The target is a lipoprotein leucine-zipper domain-containing protein from Gammaproteobacteria, possibly just one domain of it. Its site is a long helical face where hydrophobic side chains run between histidines and glutamates.

Target sequence: MKSSTKLGALILPLAFITGCASTAHNHSLDDIDITAIKEHFNKVEAHIGKIETHLGQVENTADTALTTARSAQTAADEANTKVDRMFHKAMSK

Starting binder, a 91-residue minibinder: SIREELIEEVEELIEETDSQAASVDPSLKRLLRTYKRIRNILKRIKRLLKESPGANLKAIKKQVRAIRKILKEQKKEVEKINKALKKAANN

The binder's second and third helices lay along this face, roughly from target Ile37 to Ala62. All structures and binding changes described here were computed, not measured.

## Design 1

Ala59Ser+Ile70Gln was predicted to be tolerated. Binder Ser59 gained a hydrogen bond to target Thr61. In the third helix, Gln70 kept isoleucine's packing against target Lys50 and Ile51 and hydrogen-bonded to His47, while binder Gln74 lost its own bond to that histidine. These exchanges may have cancelled out, and the starting binder stayed the best design so far.

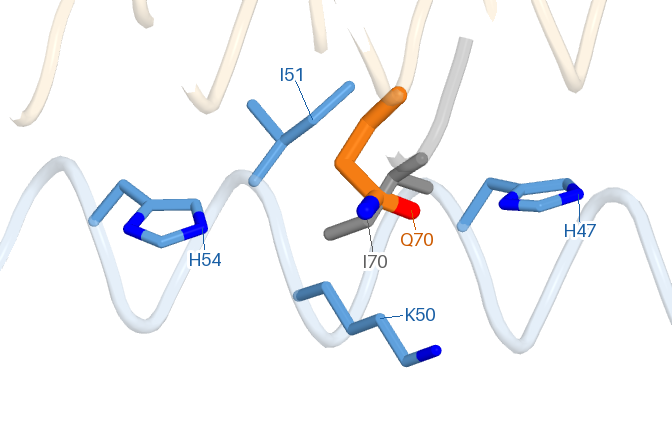
Ile70Gln near target His47, Lys50, Ile51 and His54, with the old side chain gray, the new one orange and target residues blue. Dashes in these pictures mark polar contacts in a single prediction; only those that persist from model to model count as bonds in the text.

## Design 2

Ala66Val+Glu73Thr left predicted affinity about unchanged. The binder shifted, with position 66 moving from target His54 to Ile51 and Thr73 settling against target His40. Several hydrophobic contacts of the second helix disappeared, perhaps offsetting the gains. Neither edit was kept.

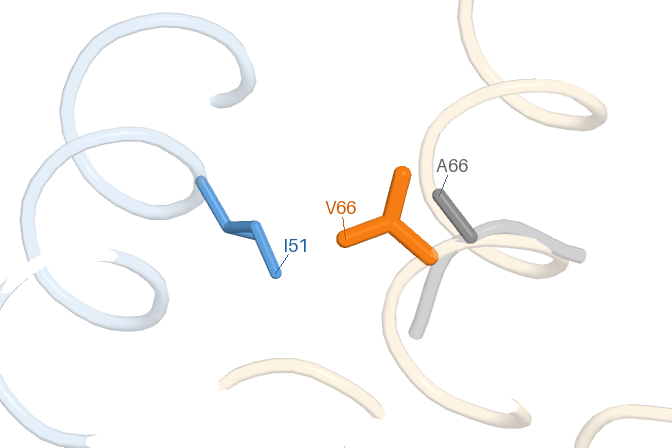
Ala66Val beside target Ile51.

## Design 3

Ile41Phe+Arg44Val was predicted to be severely damaging. In the second helix, Ile41 had nestled against target Ile51, Glu52 and Leu55, and Arg44 had formed a salt bridge with target Glu59. Valine cannot pair with an acid, and a rigid ring may fit poorly at 41, but the variant could not be placed reliably enough to tell.

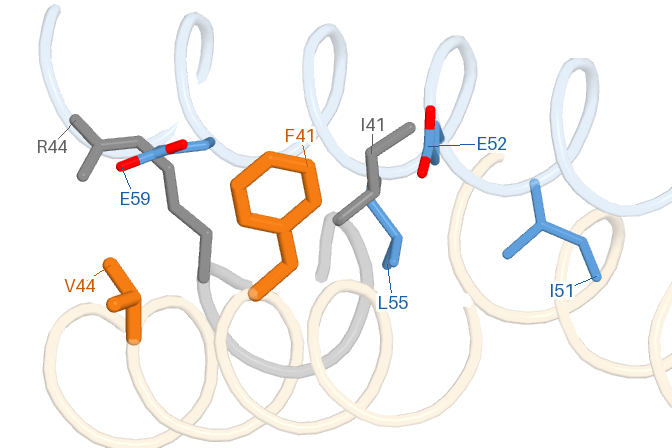
Ile41Phe+Arg44Val with target Ile51, Glu52, Leu55 and Glu59.

## Design 4

Ile41Leu+Ile45Leu+Gly54Trp+Gln74Leu gave a far poorer predicted binder. The two isoleucines had together covered target Ile51, Glu52, Leu55 and Val58, Gln74 had hydrogen-bonded to target His47, and the loop glycine had only grazed the target. No dependable binding arrangement emerged, so the cause remained open.

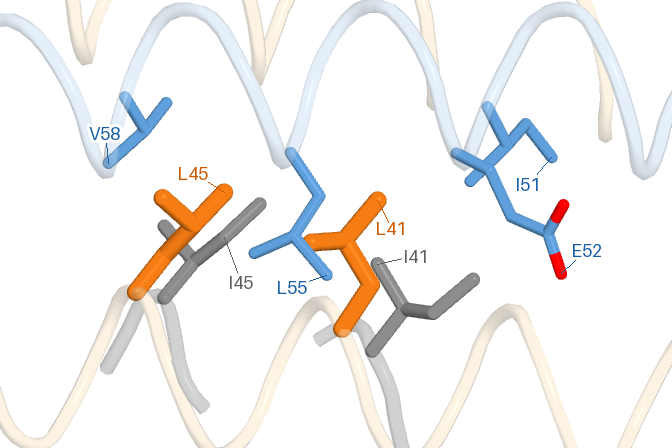
Ile41Leu+Ile45Leu, overlaid on the earlier pose, with target Ile51, Glu52, Leu55 and Val58.

## Design 5

With Ile41Asn+Ser52Met+Ile81Val+Asn91Gln, predicted affinity decreased. Binder Asn41 retained only target Leu55 of its former partners, plausibly because a short polar group covers this greasy patch poorly. Met52 and Val81 kept their predecessors' contacts, and the terminal Gln91 reached target Ser28. The starting binder was retained.

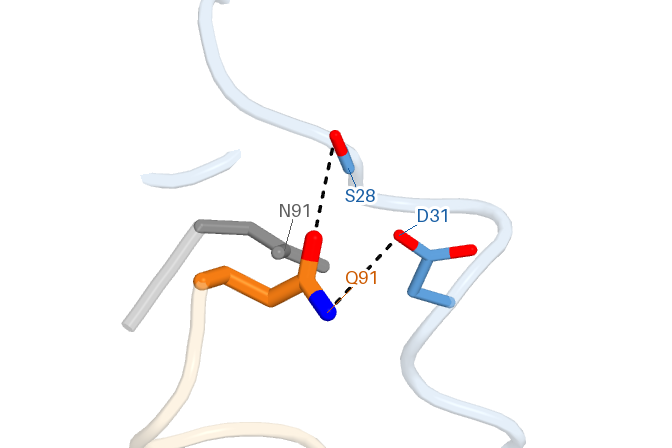
Asn91Gln near target Ser28 and Asp31.

## Design 6

Leu28Gln+Ile70Val was predicted to be advantageous. The loop residue 28 let go of target Phe41, and the smaller Val70 rested on target His47 and Ile48 instead of His47, Lys50 and Ile51. In the shifted pose, binder Arg30 lay against Phe41 and hydrogen-bonded to target Asn42, while binder Ala66 met Ile51. This reseating may explain the gain, though neither edit was tested alone. The pair was carried forward in the best design so far.

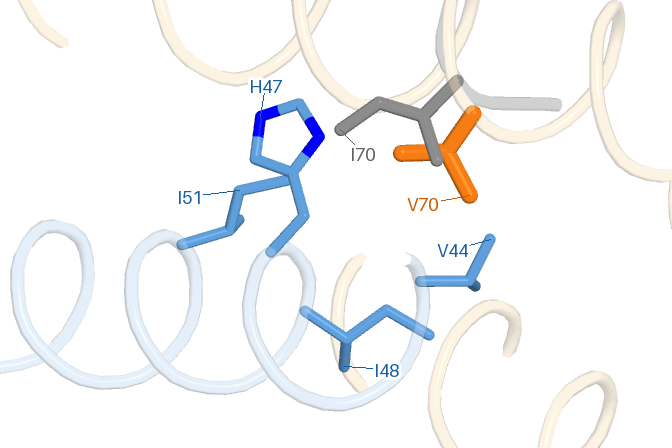
Ile70Val among target Val44, His47, Ile48 and Ile51.

## Design 7

Arg30Lys+Arg44Leu+Glu73Pro+Glu77Ser sharply decreased predicted affinity. Binder Lys30 still touched target Phe41 but lost the polar links to Asn42 and Glu45. Leu44 gave up the salt bridge to target Glu59, and Ser77 no longer reached target Ile37 or His40. Proline may also have disrupted the third helix, leaving several possible causes.

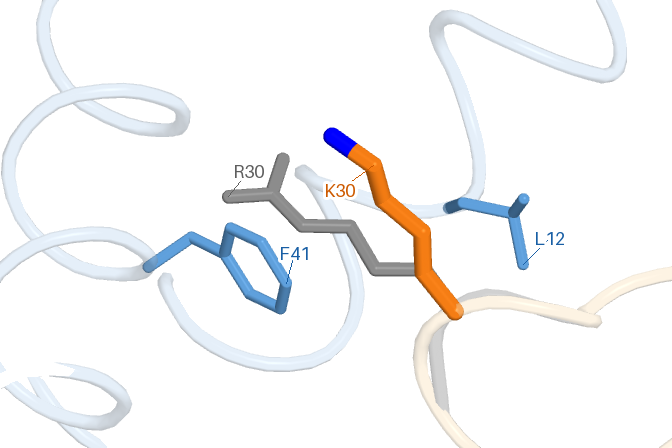
Arg30Lys with target Leu12 and Phe41.

## Design 8

Ala59Ile+Ile81Ser made a poorer predicted binder. Binder Ile59 improved on alanine's glancing contact with target Val58, but Ser81 lost isoleucine's hold on target Ile37 and Phe41. Uncovering those hydrophobic residues probably cost more than was gained.

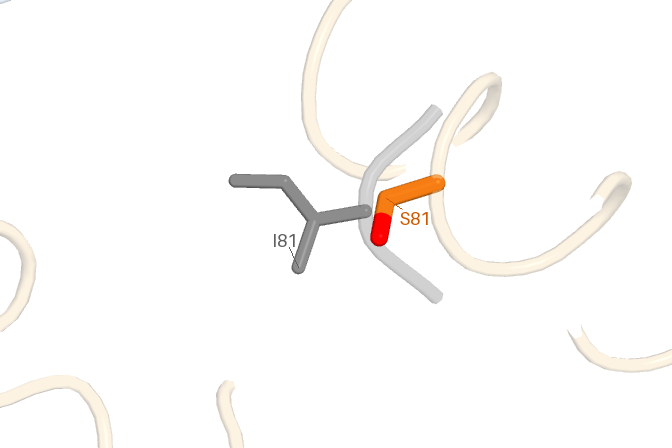
Ile81Ser, with no target residue near enough to be drawn.

## Design 9

Leu31Met+Arg37Met+Ile41Met+Arg44Leu was predicted to be highly damaging. The new side chains preserved their hydrophobic contacts, and Met41 added target Ile48 and Leu55. However, the salt bridges from binder 37 to target Glu52 and from binder 44 to target Glu59 vanished. Binder Arg47 took over Glu59, but extra packing apparently could not replace the original charge pairs.

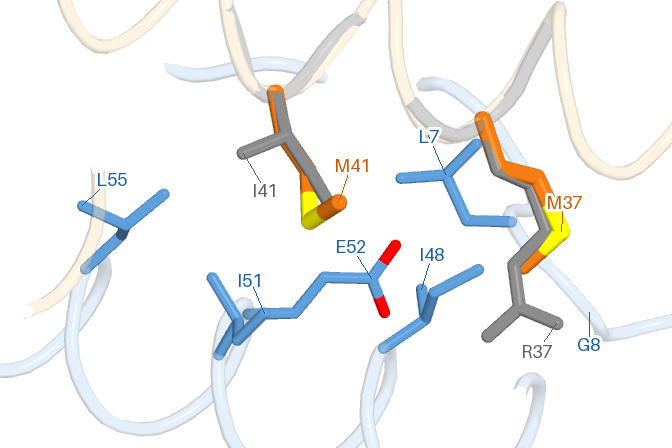
Ile41Met+Arg37Met with target Leu7, Gly8, Ile48, Ile51, Glu52 and Leu55.

## Design 10

Arg30His+Ile41Met was predicted to be tolerated. Binder His30 stayed on target Phe41 without arginine's polar links, while binder Thr34 and Arg37 picked up target Glu45. Met41 made the same contacts as in design 9, suggesting that the other edits had caused that decline. The best design so far remained design 6.

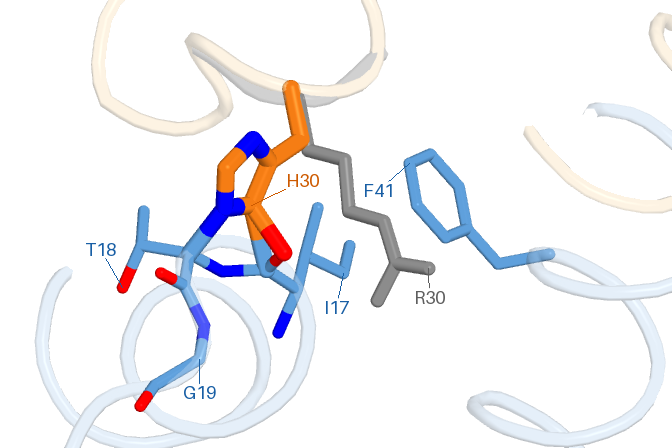
Arg30His with target Ile17, Thr18, Gly19 and Phe41.

## Design 11

For Arg30His+Arg37Gln, predicted affinity decreased. Binder His30 touched target Phe41 and hydrogen-bonded to Glu45, but the neutral Gln37 lost the salt bridge to target Glu52 and only brushed Ile48. Since His30 had been tolerated in design 10, losing Arg37 was the likelier cause.

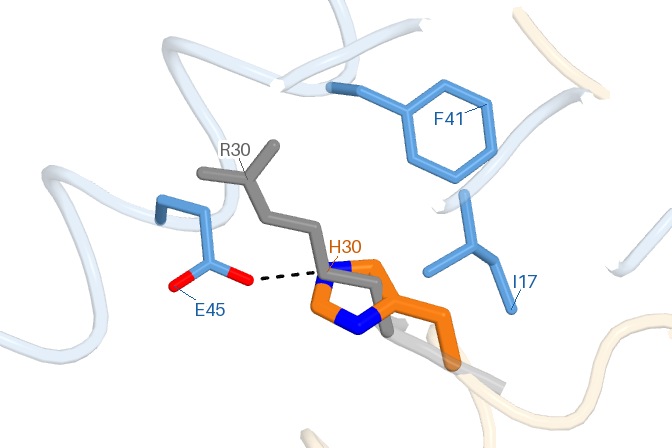
Arg30His with target Ile17, Phe41 and Glu45.

## Design 12

Ala59Phe+Val70Thr was predicted to be damaging. Binder Phe59 spread onto target His54 and Val58, while Thr70 traded packing on target His47 and Ile48 for a hydrogen bond to His47. Polar glutamine had been tolerated at 70, so polarity alone seemed an inadequate explanation. Bulk at 59, shared with design 8, was another possibility.

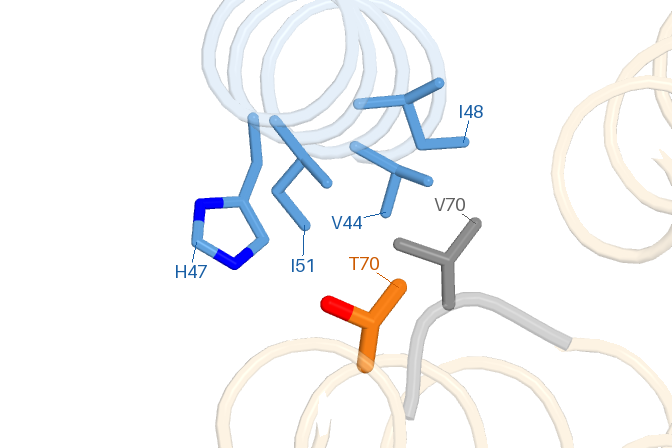
Val70Thr among target Val44, His47, Ile48 and Ile51.

## Design 13

Ile41Tyr+Ser52Ile produced a much poorer predicted binder. Binder Ile52 settled onto target Ala62, but Tyr41 left target Ile51 and lay against Glu52 and Leu55. The pose shifted, and binder Arg30 lost target Phe41 and Asn42. As in design 3, an aromatic ring at 41 may have been hard to accommodate.

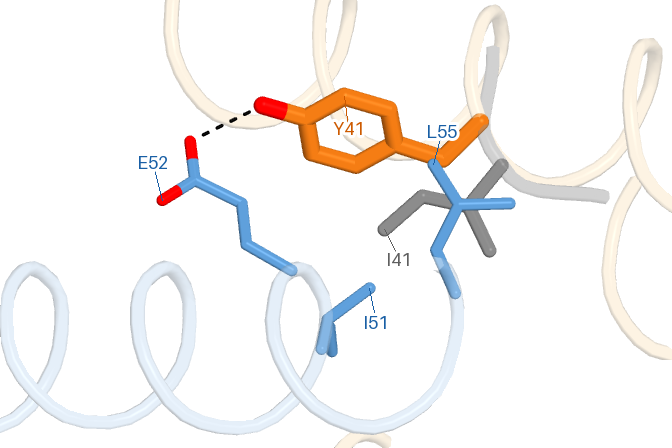
Ile41Tyr with target Ile51, Glu52 and Leu55.

## Design 14

Predicted affinity fell steeply with Arg30Tyr+Ile41Ala+Gln63Gly+Glu73Lys. Binder Tyr30 lost the polar links to target Asn42 and Glu45, and Ala41 no longer reached target Ile51 or Glu52. Gly63 made no lasting contact, and position 73 remained peripheral. Thinner packing, and perhaps a helix loosened by glycine, could account for the drop.

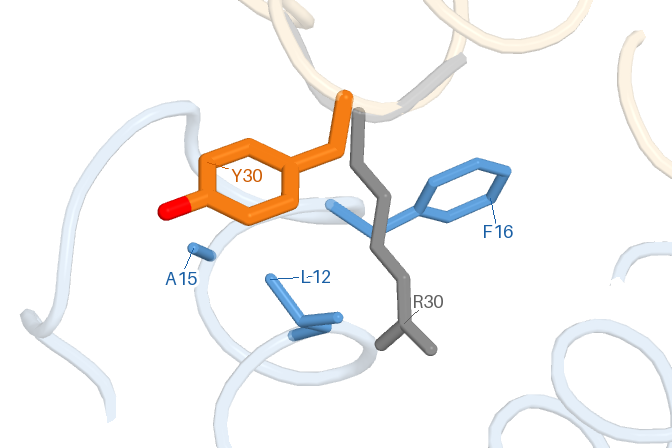
Arg30Tyr with target Leu12, Ala15 and Phe16.

## Design 15

Ser52Arg+Gly54Phe+Gln63Leu+Glu77Leu increased predicted affinity. In the binder's loop, where serine and glycine had contributed little, Arg52 lay against target Ala62 and Leu66 and paired with Asp63, while Phe54 covered target Ala65, Leu66 and Ala69.

In the third helix, Leu63 turned a glancing contact into packing on target Ile51, His54, Leu55 and Val58. Leu77 rested on target His40 and Phe41, where glutamate had touched Ile37 and His40. Broader hydrophobic coverage and the added charge pair probably helped, though no edit was isolated. All four were carried into the best design so far.

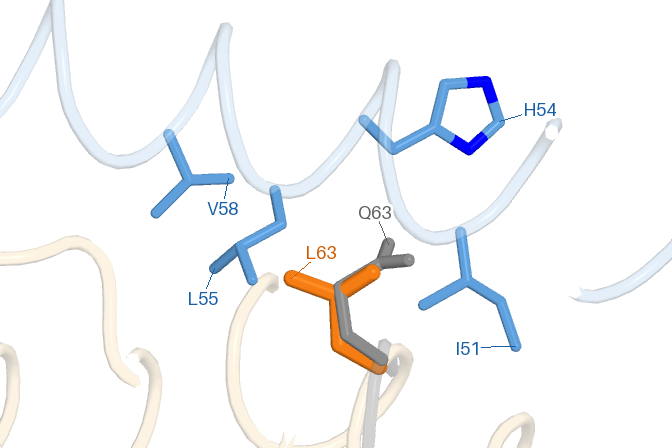
Gln63Leu with target Ile51, His54, Leu55 and Val58.

## Design 16

Val70Asn+Glu73Gln was predicted to be neutral. Binder Asn70 replaced valine's packing with hydrogen bonds to target His47 and the backbone of Val44. Gln73 hydrogen-bonded to target His40, which glutamate had held through a backbone bond. Satisfied polar groups seemed to make up for the lost packing, but the edits were not kept.

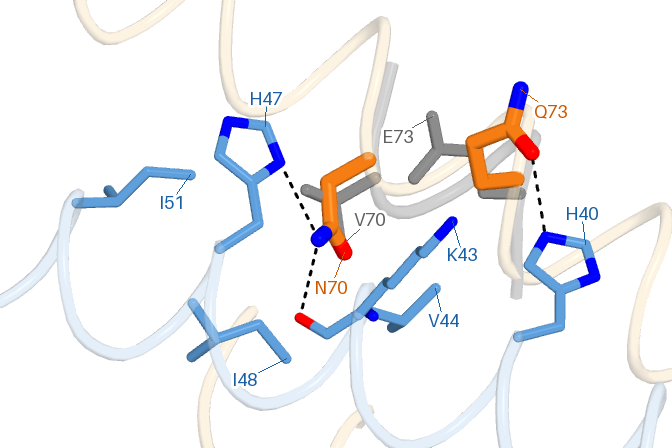
Val70Asn+Glu73Gln with target His40, Lys43, Val44, His47, Ile48 and Ile51.

## Design 17

Arg52Trp+Ile81Phe was predicted to be damaging. Binder Trp52 kept target Ala62 but lost Leu66 and the salt bridge to Asp63. Phe81 left target Ile37 and Phe41 for Leu14 and Ile17. Either loss could explain the decline.

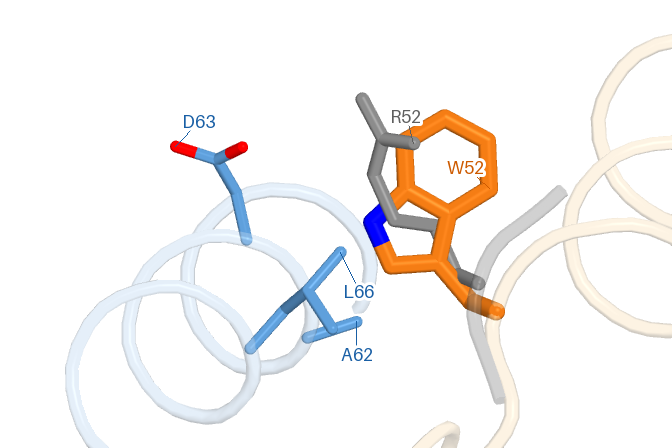
Arg52Trp with target Ala62, Asp63 and Leu66.

## The final design

Design 15 was the best overall, a far better predicted binder than the start, with a confidently modelled interface. It carried Leu28Gln+Ser52Arg+Gly54Phe+Gln63Leu+Ile70Val+Glu77Leu.

Final sequence: SIREELIEEVEELIEETDSQAASVDPSQKRLLRTYKRIRNILKRIKRLLKERPFANLKAIKKLVRAIRKVLKEQKKLVEKINKALKKAANN

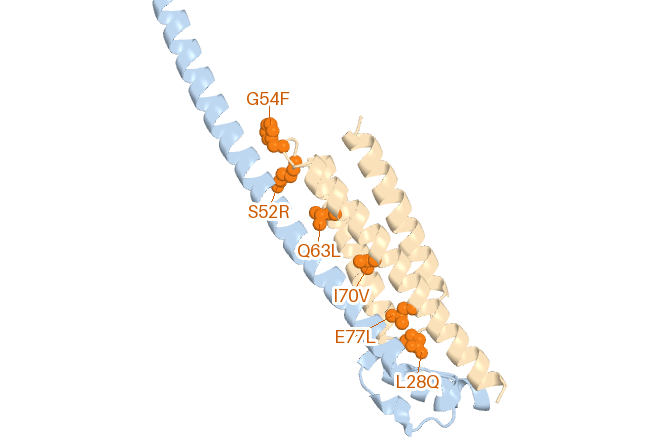
The final complex, with the target pale blue, the binder pale orange and side chains that differ from the start as orange spheres.

## What the target wants

The predictions favored hydrophobic cover along the target helix. Binder Ile41 and Leu63 enclosed target Ile51 and Leu55, Leu77 and Ile81 covered target Phe41, and Phe54 extended the interface to target Leu66 and Ala69. Position 41 appeared to need a sizeable aliphatic side chain, with isoleucine or methionine accepted, although leucine appeared only in a much poorer predicted binder. Position 70 accepted valine or an amide able to bond to target His47.

They also favored arginines facing the target's acids: binder 37 with Glu52, 44 with Glu59 and 52 with Asp63. Binder Arg30, paired with target Glu45, seemed more replaceable, at least by histidine.

The changes to avoid, inferred from combined edits, were removing the charge at binder 37, 44 or 52, placing aromatic, tiny or polar residues at 41, replacing Ile81, and possibly adding bulk at 59.